# A nanobody against a helical face of a PadR regulator

The nanobody covers a helical surface of a PadR family transcriptional regulator from Eubacteriales, where small, uncharged side chains lie among charged ones.

Target sequence: MAEEIKEKKCACKGGNLDRFIQPIILLILAEEADTGYGVFKKMGEFSMFRESRPDATGVYRYLRIMEQRELLEQFESREAENKYKMKYRITKEGRECLANWKVTLTAYADAISELVGRMEEKEAKGYQL

Starting nanobody: QVQLVESGGGLVQAGGSLRLSCAASGSTLRGMAVGWYRQAPGKERELVAAISWSGKYTYYADSVKGRFTISRDNAKNTVYLQMNSLKPEDTAVYYCAAIGFLVPNLYWGQGTQVTVSS

Folding the sequences together gives this model.
Amino acid sequence: MAEEIKEKKCACKGGNLDRFIQPIILLILAEEADTGYGVFKKMGEFSMFRESRPDATGVYRYLRIMEQRELLEQFESREAENKYKMKYRITKEGRECLANWKVTLTAYADAISELVGRMEEKEAKGYQL
Amino acid sequence: QVQLVESGGGLVQAGGSLRLSCAASGSTLRGMAVGWYRQAPGKERELVAAISWSGKYTYYADSVKGRFTISRDNAKNTVYLQMNSLKPEDTAVYYCAAIGFLVPNLYWGQGTQVTVSS
């Protein structure tokens, strides 16, 4: 809707979690292969996405891009006689990417903590933020 | 630009301990997180531990939790991996890697061999 587009004016009100979609998808699929819909549902179990999760179409776009980058691959999973589902699984390249994300996210946590700590330090010295 | 050199590897009996060091030269590790990776012959490289610049945030793989401890001494520009209760499965070449924010690149060391005999 047009009003929905207008509402994303300032990052200070939240949002901009898109950079965390890739590592979360890798984490989900490193534990178990799943369908695109299964990944979408499991993303909602993360607190940062509980009320702001990307829609299913957005998740499917990320999955296709990650497959094109060879971080994931699709395969046909036999669920029963003549019943098949297309699932994603993490590749060797995807596992290496996830390992690198663990180091990167460790760095992000420290940087964000530093920023918050500097705000608290100024408040403790009596400055208004 | 940052050059990493791993040391402290060697041959040790199962149940023994080793301490690996990752020293930086040519530049500082300021603001960089460091990860310890390992790769056994015919296996994929895996992350075993990581530490943030401040040391406040760490990560450990499940296979090493409770046995390995990562730490850093920023005055010495060095990151350590204390490896206790070593098992033959820990046999691998161990690499340290550093990452910062402004240049999206991993800086790798040359590796140090760890061999755990039964």
């Amino acid at each position: 809707m047009a009003e929905e587009i207008k509402e994303k004016k300032c990052a200070c009100k939240g949002g901009n979690l898109d950079r965390f979609i890739q590592p979360i998808i890798l984490l989900i699929l490193a534990e178990e292969a799943d369908t695109g819909y299964g990944v979408f549902k499991k993303m909602g179990e993360f607190s940062m996405f509980r009320e702001s999760r990307p829609d299913a179409t957005g998740v499917y776009r990320y999955l296709r891009i990650m497959e094109q980058r060879e971080l994931l691959e699709q395969f046909e999973s036999r669920e029963a006689e003549n019943k098949y589902k297309m699932k994603y699984r993490i590749t060797k390249e995807g596992r290496e990417c996830l390992a690198n994300w663990k180091v990167t996210l460790t760095a992000y946590a420290d940087a964000i903590s530093e920023l918050v700590g500097r705000m608290e330090e100024k408040e403790a010295k009596g400055y208004q933020l | 630009q940052v050059q990493l050199v791993e040391s402290g590897g060697g041959l040790v009996q199962a149940g023994g301990s080793l301490r690996l060091s990752c020293a930086a030269s040519g530049s500082t590790l300021r603001g960089m997180a460091v990860g310890w990776y390992r790769q056994a012959p015919g296996k994929e490289r895996e992350l075993v531990a990581a530490i943030s610049w401040s040391g406040k945030y760490t990560y450990y793989a499940d296979s090493v939790k409770g046995r390995f401890t990562i730490s850093r001494d920023n005055a010495k520009n060095t990151v350590y991996l204390q490896m206790n209760s070593l098992k033959p499965e820990d046999t691998a070449v161990y690499y340290c890697a550093a990452i910062g924010f402004l240049v999206p690149n991993l800086y790798w060391g040359q590796g140090t061999q760890v061999t755990v005999s039964s």

All structures and binding changes here are computational predictions, unconfirmed by measurement. Numbering is sequential along each chain, with no antibody scheme.

Target V103, T104, T106 and A107 form the middle of the site. The binder's framework covers the stretch from target K92 to V103, CDR1 rests on A107, CDR2 gathers around D110, and CDR3 runs from N100 to A111. The starting nanobody is the first lead.

## The helix centre and the D110 edge

The predicted binding call for A50M, Y57D and I99M is a large loss. In the current lead, binder A50 and I99 lie against target V103, while binder Y57 covers target A109 and D110 and hydrogen-bonds to S113. The variant has no reliable pose, so explanations are inferences: the methionines may crowd V103, and the aspartate may repel D110.

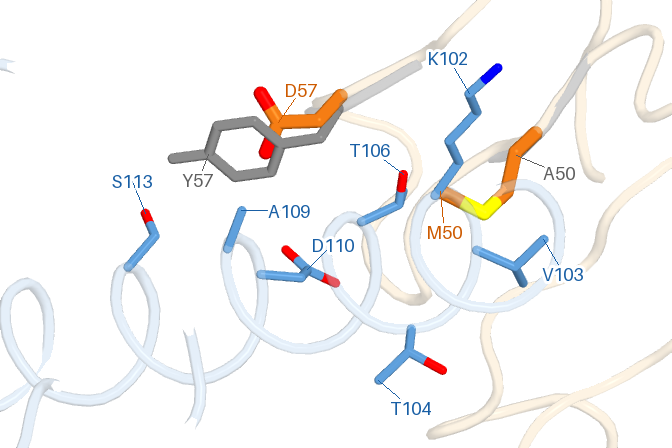
Binder Y57D and A50M overlaid on the lead's pose near target V103, D110 and S113, with old side chains gray, new ones orange and target residues blue. In every panel, a dashed line is a polar contact in that particular model; the text counts only contacts that most of the models share.

The I51Q, S52K and S54R variant is expected to lose much of its affinity. In CDR2, S52 sits against target T106 and D110, and S54 hydrogen-bonds to D110. Positive charges might seem to suit that aspartate, but no dependable pose emerges, perhaps because long side chains cannot fit where the serines do.

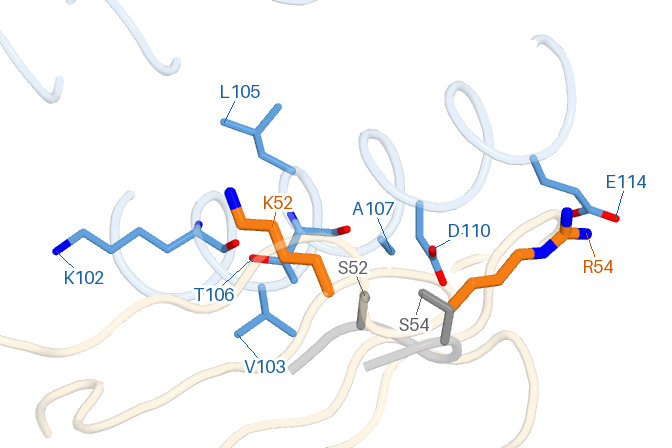
Binder S54R and S52K overlaid near target T106, D110 and E114.

Modelling places V34Y, S52H and Y59R far below the current lead. Binder V34 only grazes target V103, while binder Y59 hydrogen-bonds to target K102. The new contacts are uncertain, but arginine may repel that lysine, and histidine may be too bulky beside target D110.

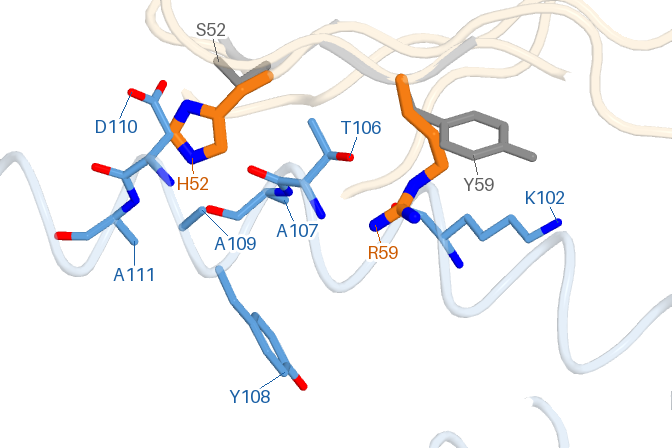
Binder S52H and Y59R overlaid near target K102, T106 and D110.

Predicted binding by the V34A, S54R and I99F variant trails the current lead badly. Its placement is unresolved. Arginine again removes the serine hydroxyl beside target D110, and a rigid ring at binder position 99 may fit poorly over target V103 and T104.

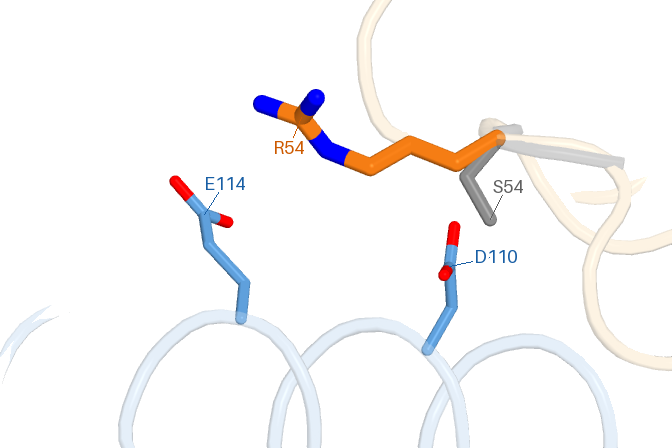
Binder S54R overlaid near target D110 and E114.

## The loops along the helix

For V34F, F101Y and L106Y, the computed call is a large loss. In the lead's CDR3, F101 lies across target A107, Y108 and A111, and L106 meets target N100. No credible pose remains. Burying a hydroxyl could be costly, or the ring at binder position 34, which usually faces the nanobody core, could distort CDR1.

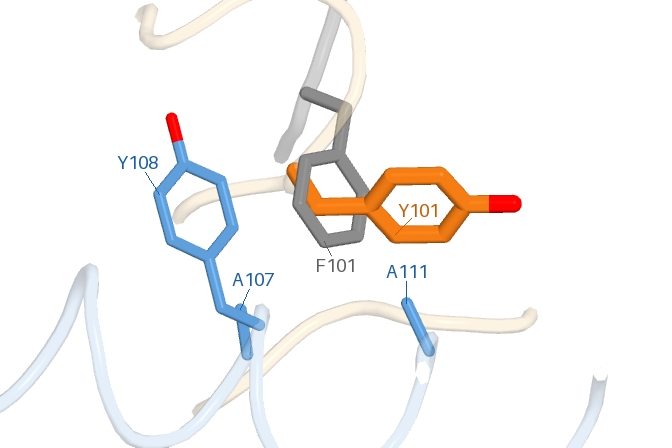
Binder F101Y beside target A107, Y108 and A111.

The W53N, Y59E and F101W variant is predicted to lose affinity sharply. Binder W53 bonds to target D110 through its backbone, which asparagine could also do, and glutamate could in principle pair with target K102. Yet the model finds no firm placement. Tryptophan may be too large beside target Y108, though its effect is not isolated.

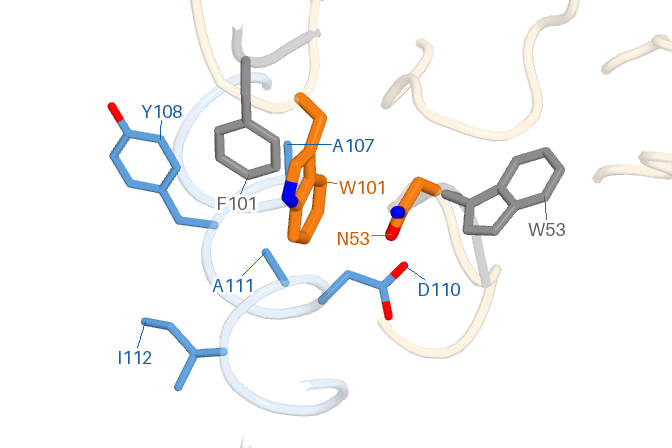
Binder F101W and W53N overlaid near target Y108, D110 and A111.

The prediction puts A33P, I51F and Y59F far beneath the current lead. Binder A33 rests on target A107, and binder I51 only brushes target T106. With no trustworthy pose, possible causes include proline straining CDR1 and phenylalanine at binder position 59 lacking a hydroxyl for target K102.

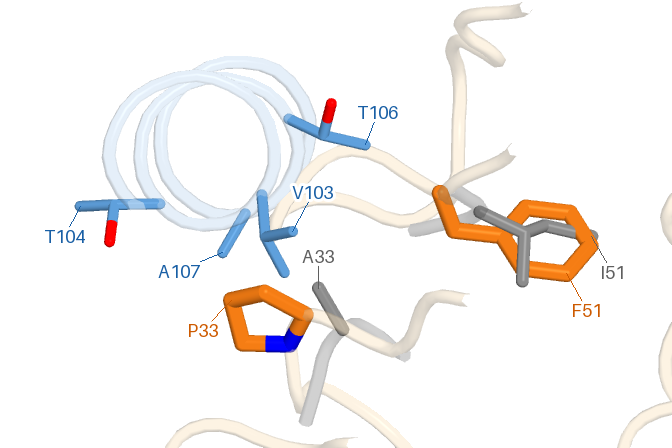
Binder A33P and I51F overlaid near target V103, T106 and A107.

Modelled binding with S54H, Y57I and L106A falls far short of the current lead. The variant cannot be placed reliably. It removes the hydroxyls facing target D110 and S113 and shortens the side chain against target N100, plausibly loosening both CDR2 and CDR3.

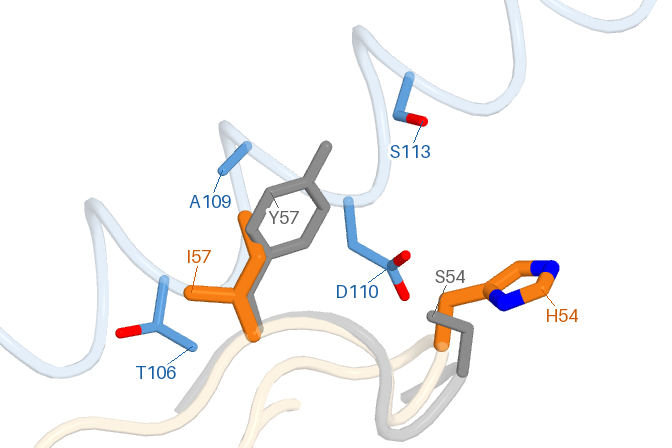
Binder Y57I and S54H overlaid near target A109, D110 and S113.

The predicted call for A33D, Y57W and I99V is a heavy loss. No clear pose results. Aspartate would bring a charge against the methyl group of target A107, tryptophan may not reproduce the tyrosine's bond to target S113, and valine offers less surface to target V103 and T104.

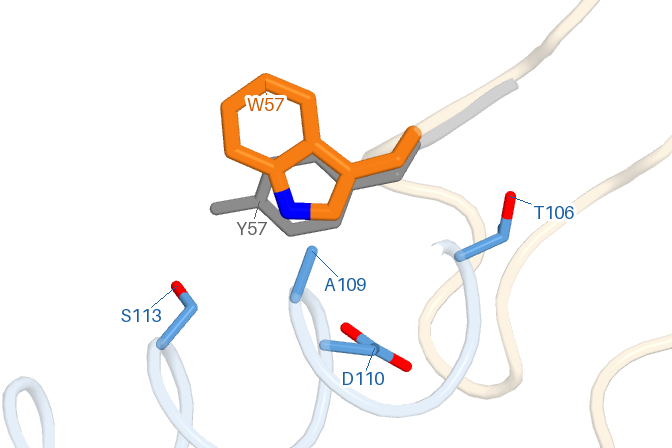
Binder Y57W overlaid near target A109, D110 and S113.

The I99T, F101I and L106F variant is expected to gain affinity, and it becomes the current lead. Binder T99 keeps target V103 but lets go of T104, and binder I101 keeps target Y108 and A111 but releases A107. Binder F106 now reaches target V103 as well as N100, while binder A33 gains target T106. Redistributing bulk along CDR3 may seat the nanobody better, although no single substitution can take the credit.

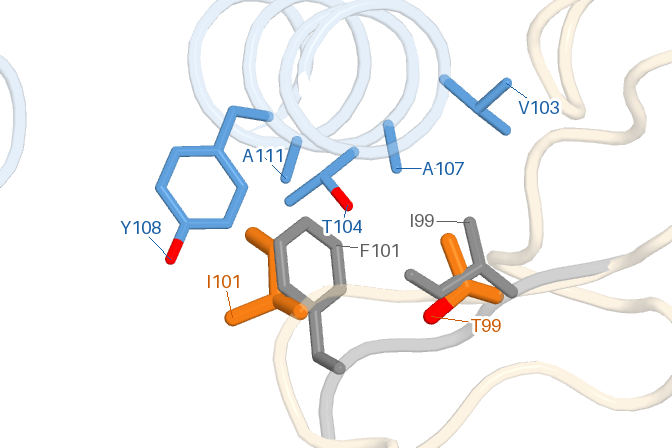
Binder F101I and I99T beside target V103, T104, Y108 and A111.

## CDR2 and the rim of the site

Modelling ranks G35L, Y59L and F106A far below the current lead. Binder G35 lies just within reach of target V103, and binder Y59 leans on target K102. The new pose is uncertain, but leucine at position 35 may crowd the centre, while alanine gives up the ring spanning target N100 and V103.

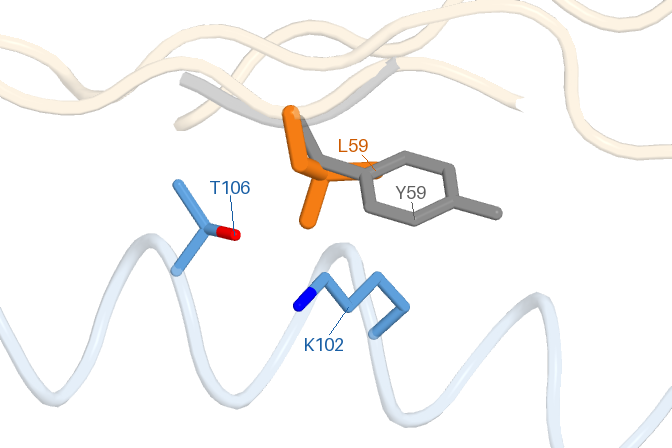
Binder Y59L overlaid near target K102 and T106.

Computed binding by the I51S, K56S and G100W variant trails the current lead. Binder position 51 still brushes target T106, but position 56 loses its light touch on target D110 and S113, and position 100 its touch on A107. Elsewhere, binder E44 loses a salt bridge to target R95, binder Y57 loses packing against target S113, and binder R30 approaches the like-charged target R118. These shifts may outweigh a new contact between binder I101 and target A107.

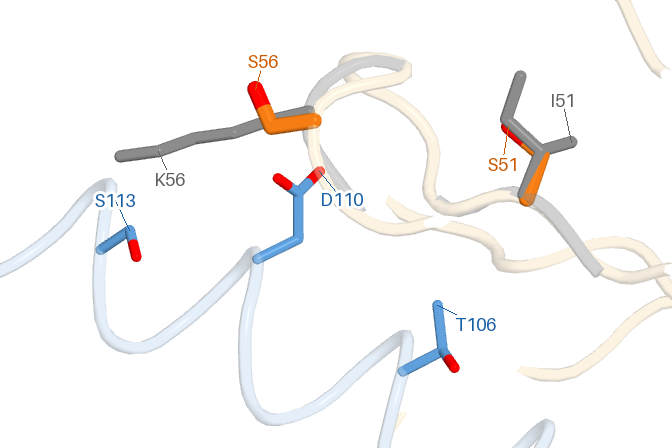
Binder K56S and I51S beside target T106, D110 and S113.

The computed call for S52H, S54D and Y57H is a large loss. All the replaced residues contact target D110, and the variant finds no convincing pose. Histidine at position 52 may crowd that carboxylate, while aspartate turns a hydrogen-bond donor into a like charge.

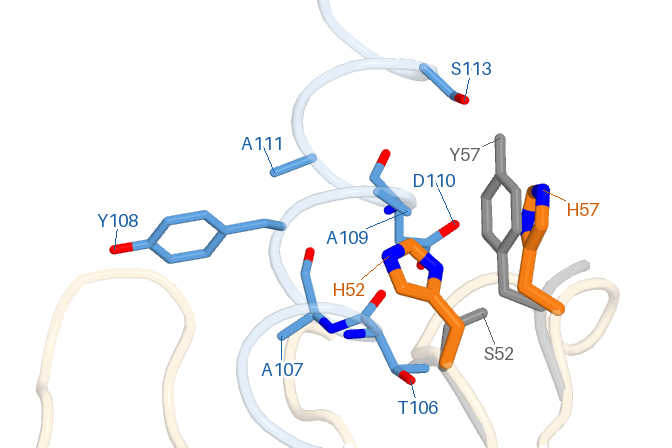
Binder S52H and Y57H overlaid near target T106, D110 and S113.

The G55E, Y59S and P104D variant is predicted to gain affinity, and all its substitutions carry forward. Binder positions 55 and 104 have no lasting target contact before or after, and S59 only skims target K102, where tyrosine lay against it. The contacts do not explain the gain, but the ring is dispensable in this combination.

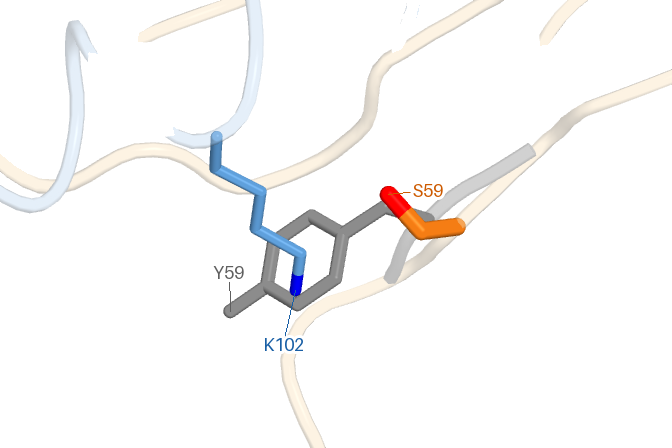
Binder Y59S beside target K102.

## The surface from K102 to Y108

The prediction places V34R, S59D and G100S far below the current lead. The original residues touch target V103, K102 and A107, respectively, only lightly. Aspartate could complement the lysine, yet no reliable pose forms. Arginine at a normally inward-facing position may disturb the nanobody's fold.

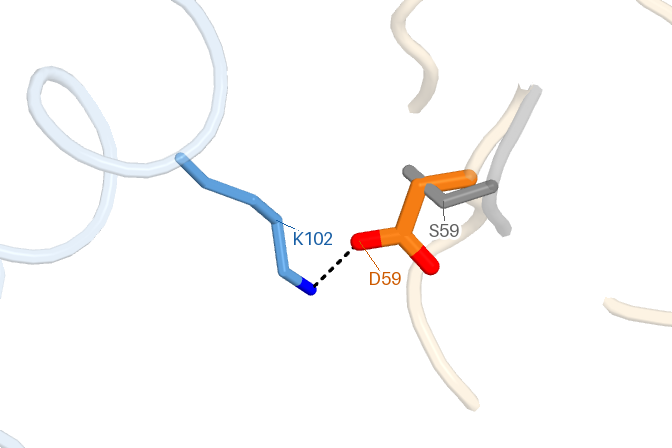
Binder S59D beside target K102.

Predicted binding with A50Q, S54G and T99R lags far behind the current lead. Binder A50 grazes target V103 and T106, and binder T99 lies against both target V103 and T104 in this lead. The variant's contacts are unresolved, but long polar side chains may not fit this close approach, and glycine offers target D110 no hydroxyl.

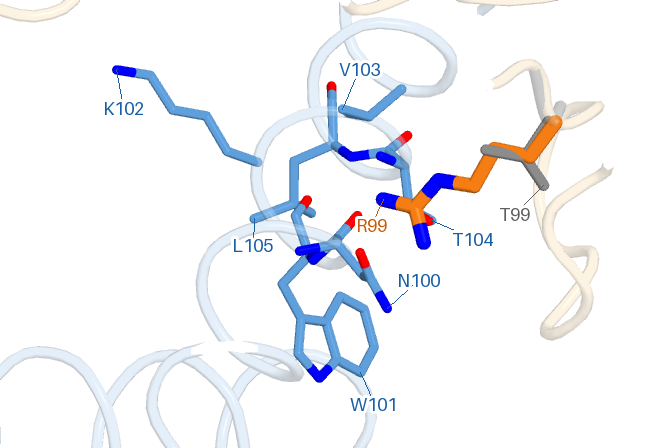
Binder T99R overlaid near target N100, V103 and T104.

The predicted call for I51V, I101V and L102G is a gain, making this variant the current lead. Binder V51 still brushes target T106, binder V101 keeps target Y108 but drops A111, and binder position 102 remains without a steady contact. Framework L47 gains contact with target A99, so trimming the loops may let the nanobody settle differently.

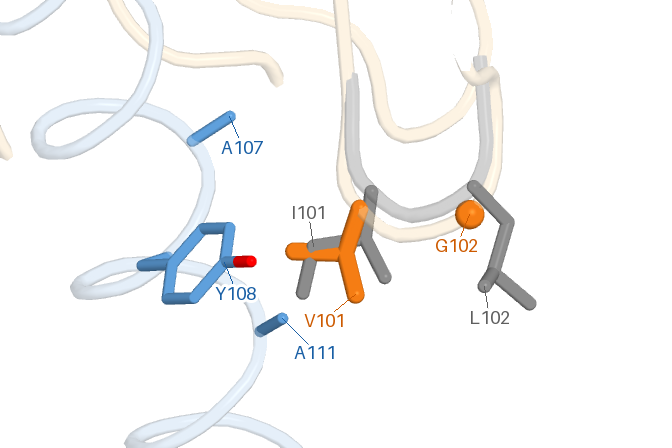
Binder I101V and L102G with target A107, Y108 and A111.

## The whole interface

The best design carries I51V, G55E, Y59S, I99T, F101V, L102G, P104D and L106F, and is predicted to bind far better than the start.

Final sequence: QVQLVESGGGLVQAGGSLRLSCAASGSTLRGMAVGWYRQAPGKERELVAAVSWSEKYTSYADSVKGRFTISRDNAKNTVYLQMNSLKPEDTAVYYCAATGVGVDNFYWGQGTQVTVSS

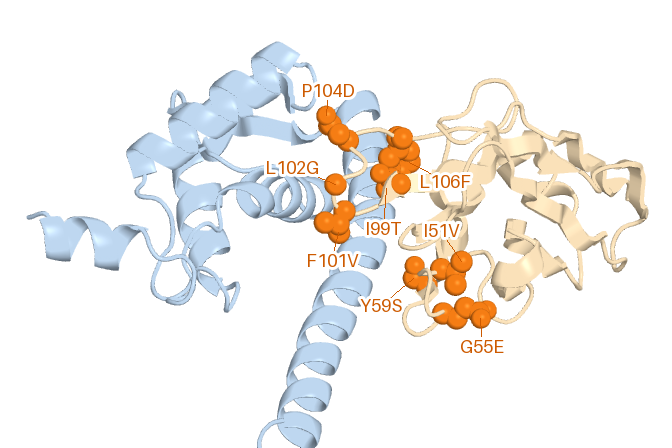
The final complex, with the target pale blue, the binder pale orange and side chains that differ from the start as orange spheres.

The predictions favor compact binder residues over the middle of the site: A33 against target V103, T106 and A107, T99 against V103 and T104, and V101 against Y108. They favor aromatic binder residues beside target N100 and V103, namely F106 and the hydrogen-bonding Y37. In the unvaried framework, L47 covers target A99, K102 and V103, while E44 and R45 form salt bridges with target R95 and E96.

Around target D110, the favored binder keeps a small S52, hydrogen bonds from S54 and the W53 backbone, and Y57, which also bonds to target S113.

The predictions argue against bulky or charged replacements at binder positions 33 to 35, 50, 52 and 54, long side chains at 99, larger rings at 101, and alanine at 106. Because every variant combines substitutions, these preferences are inferred from groups of changes.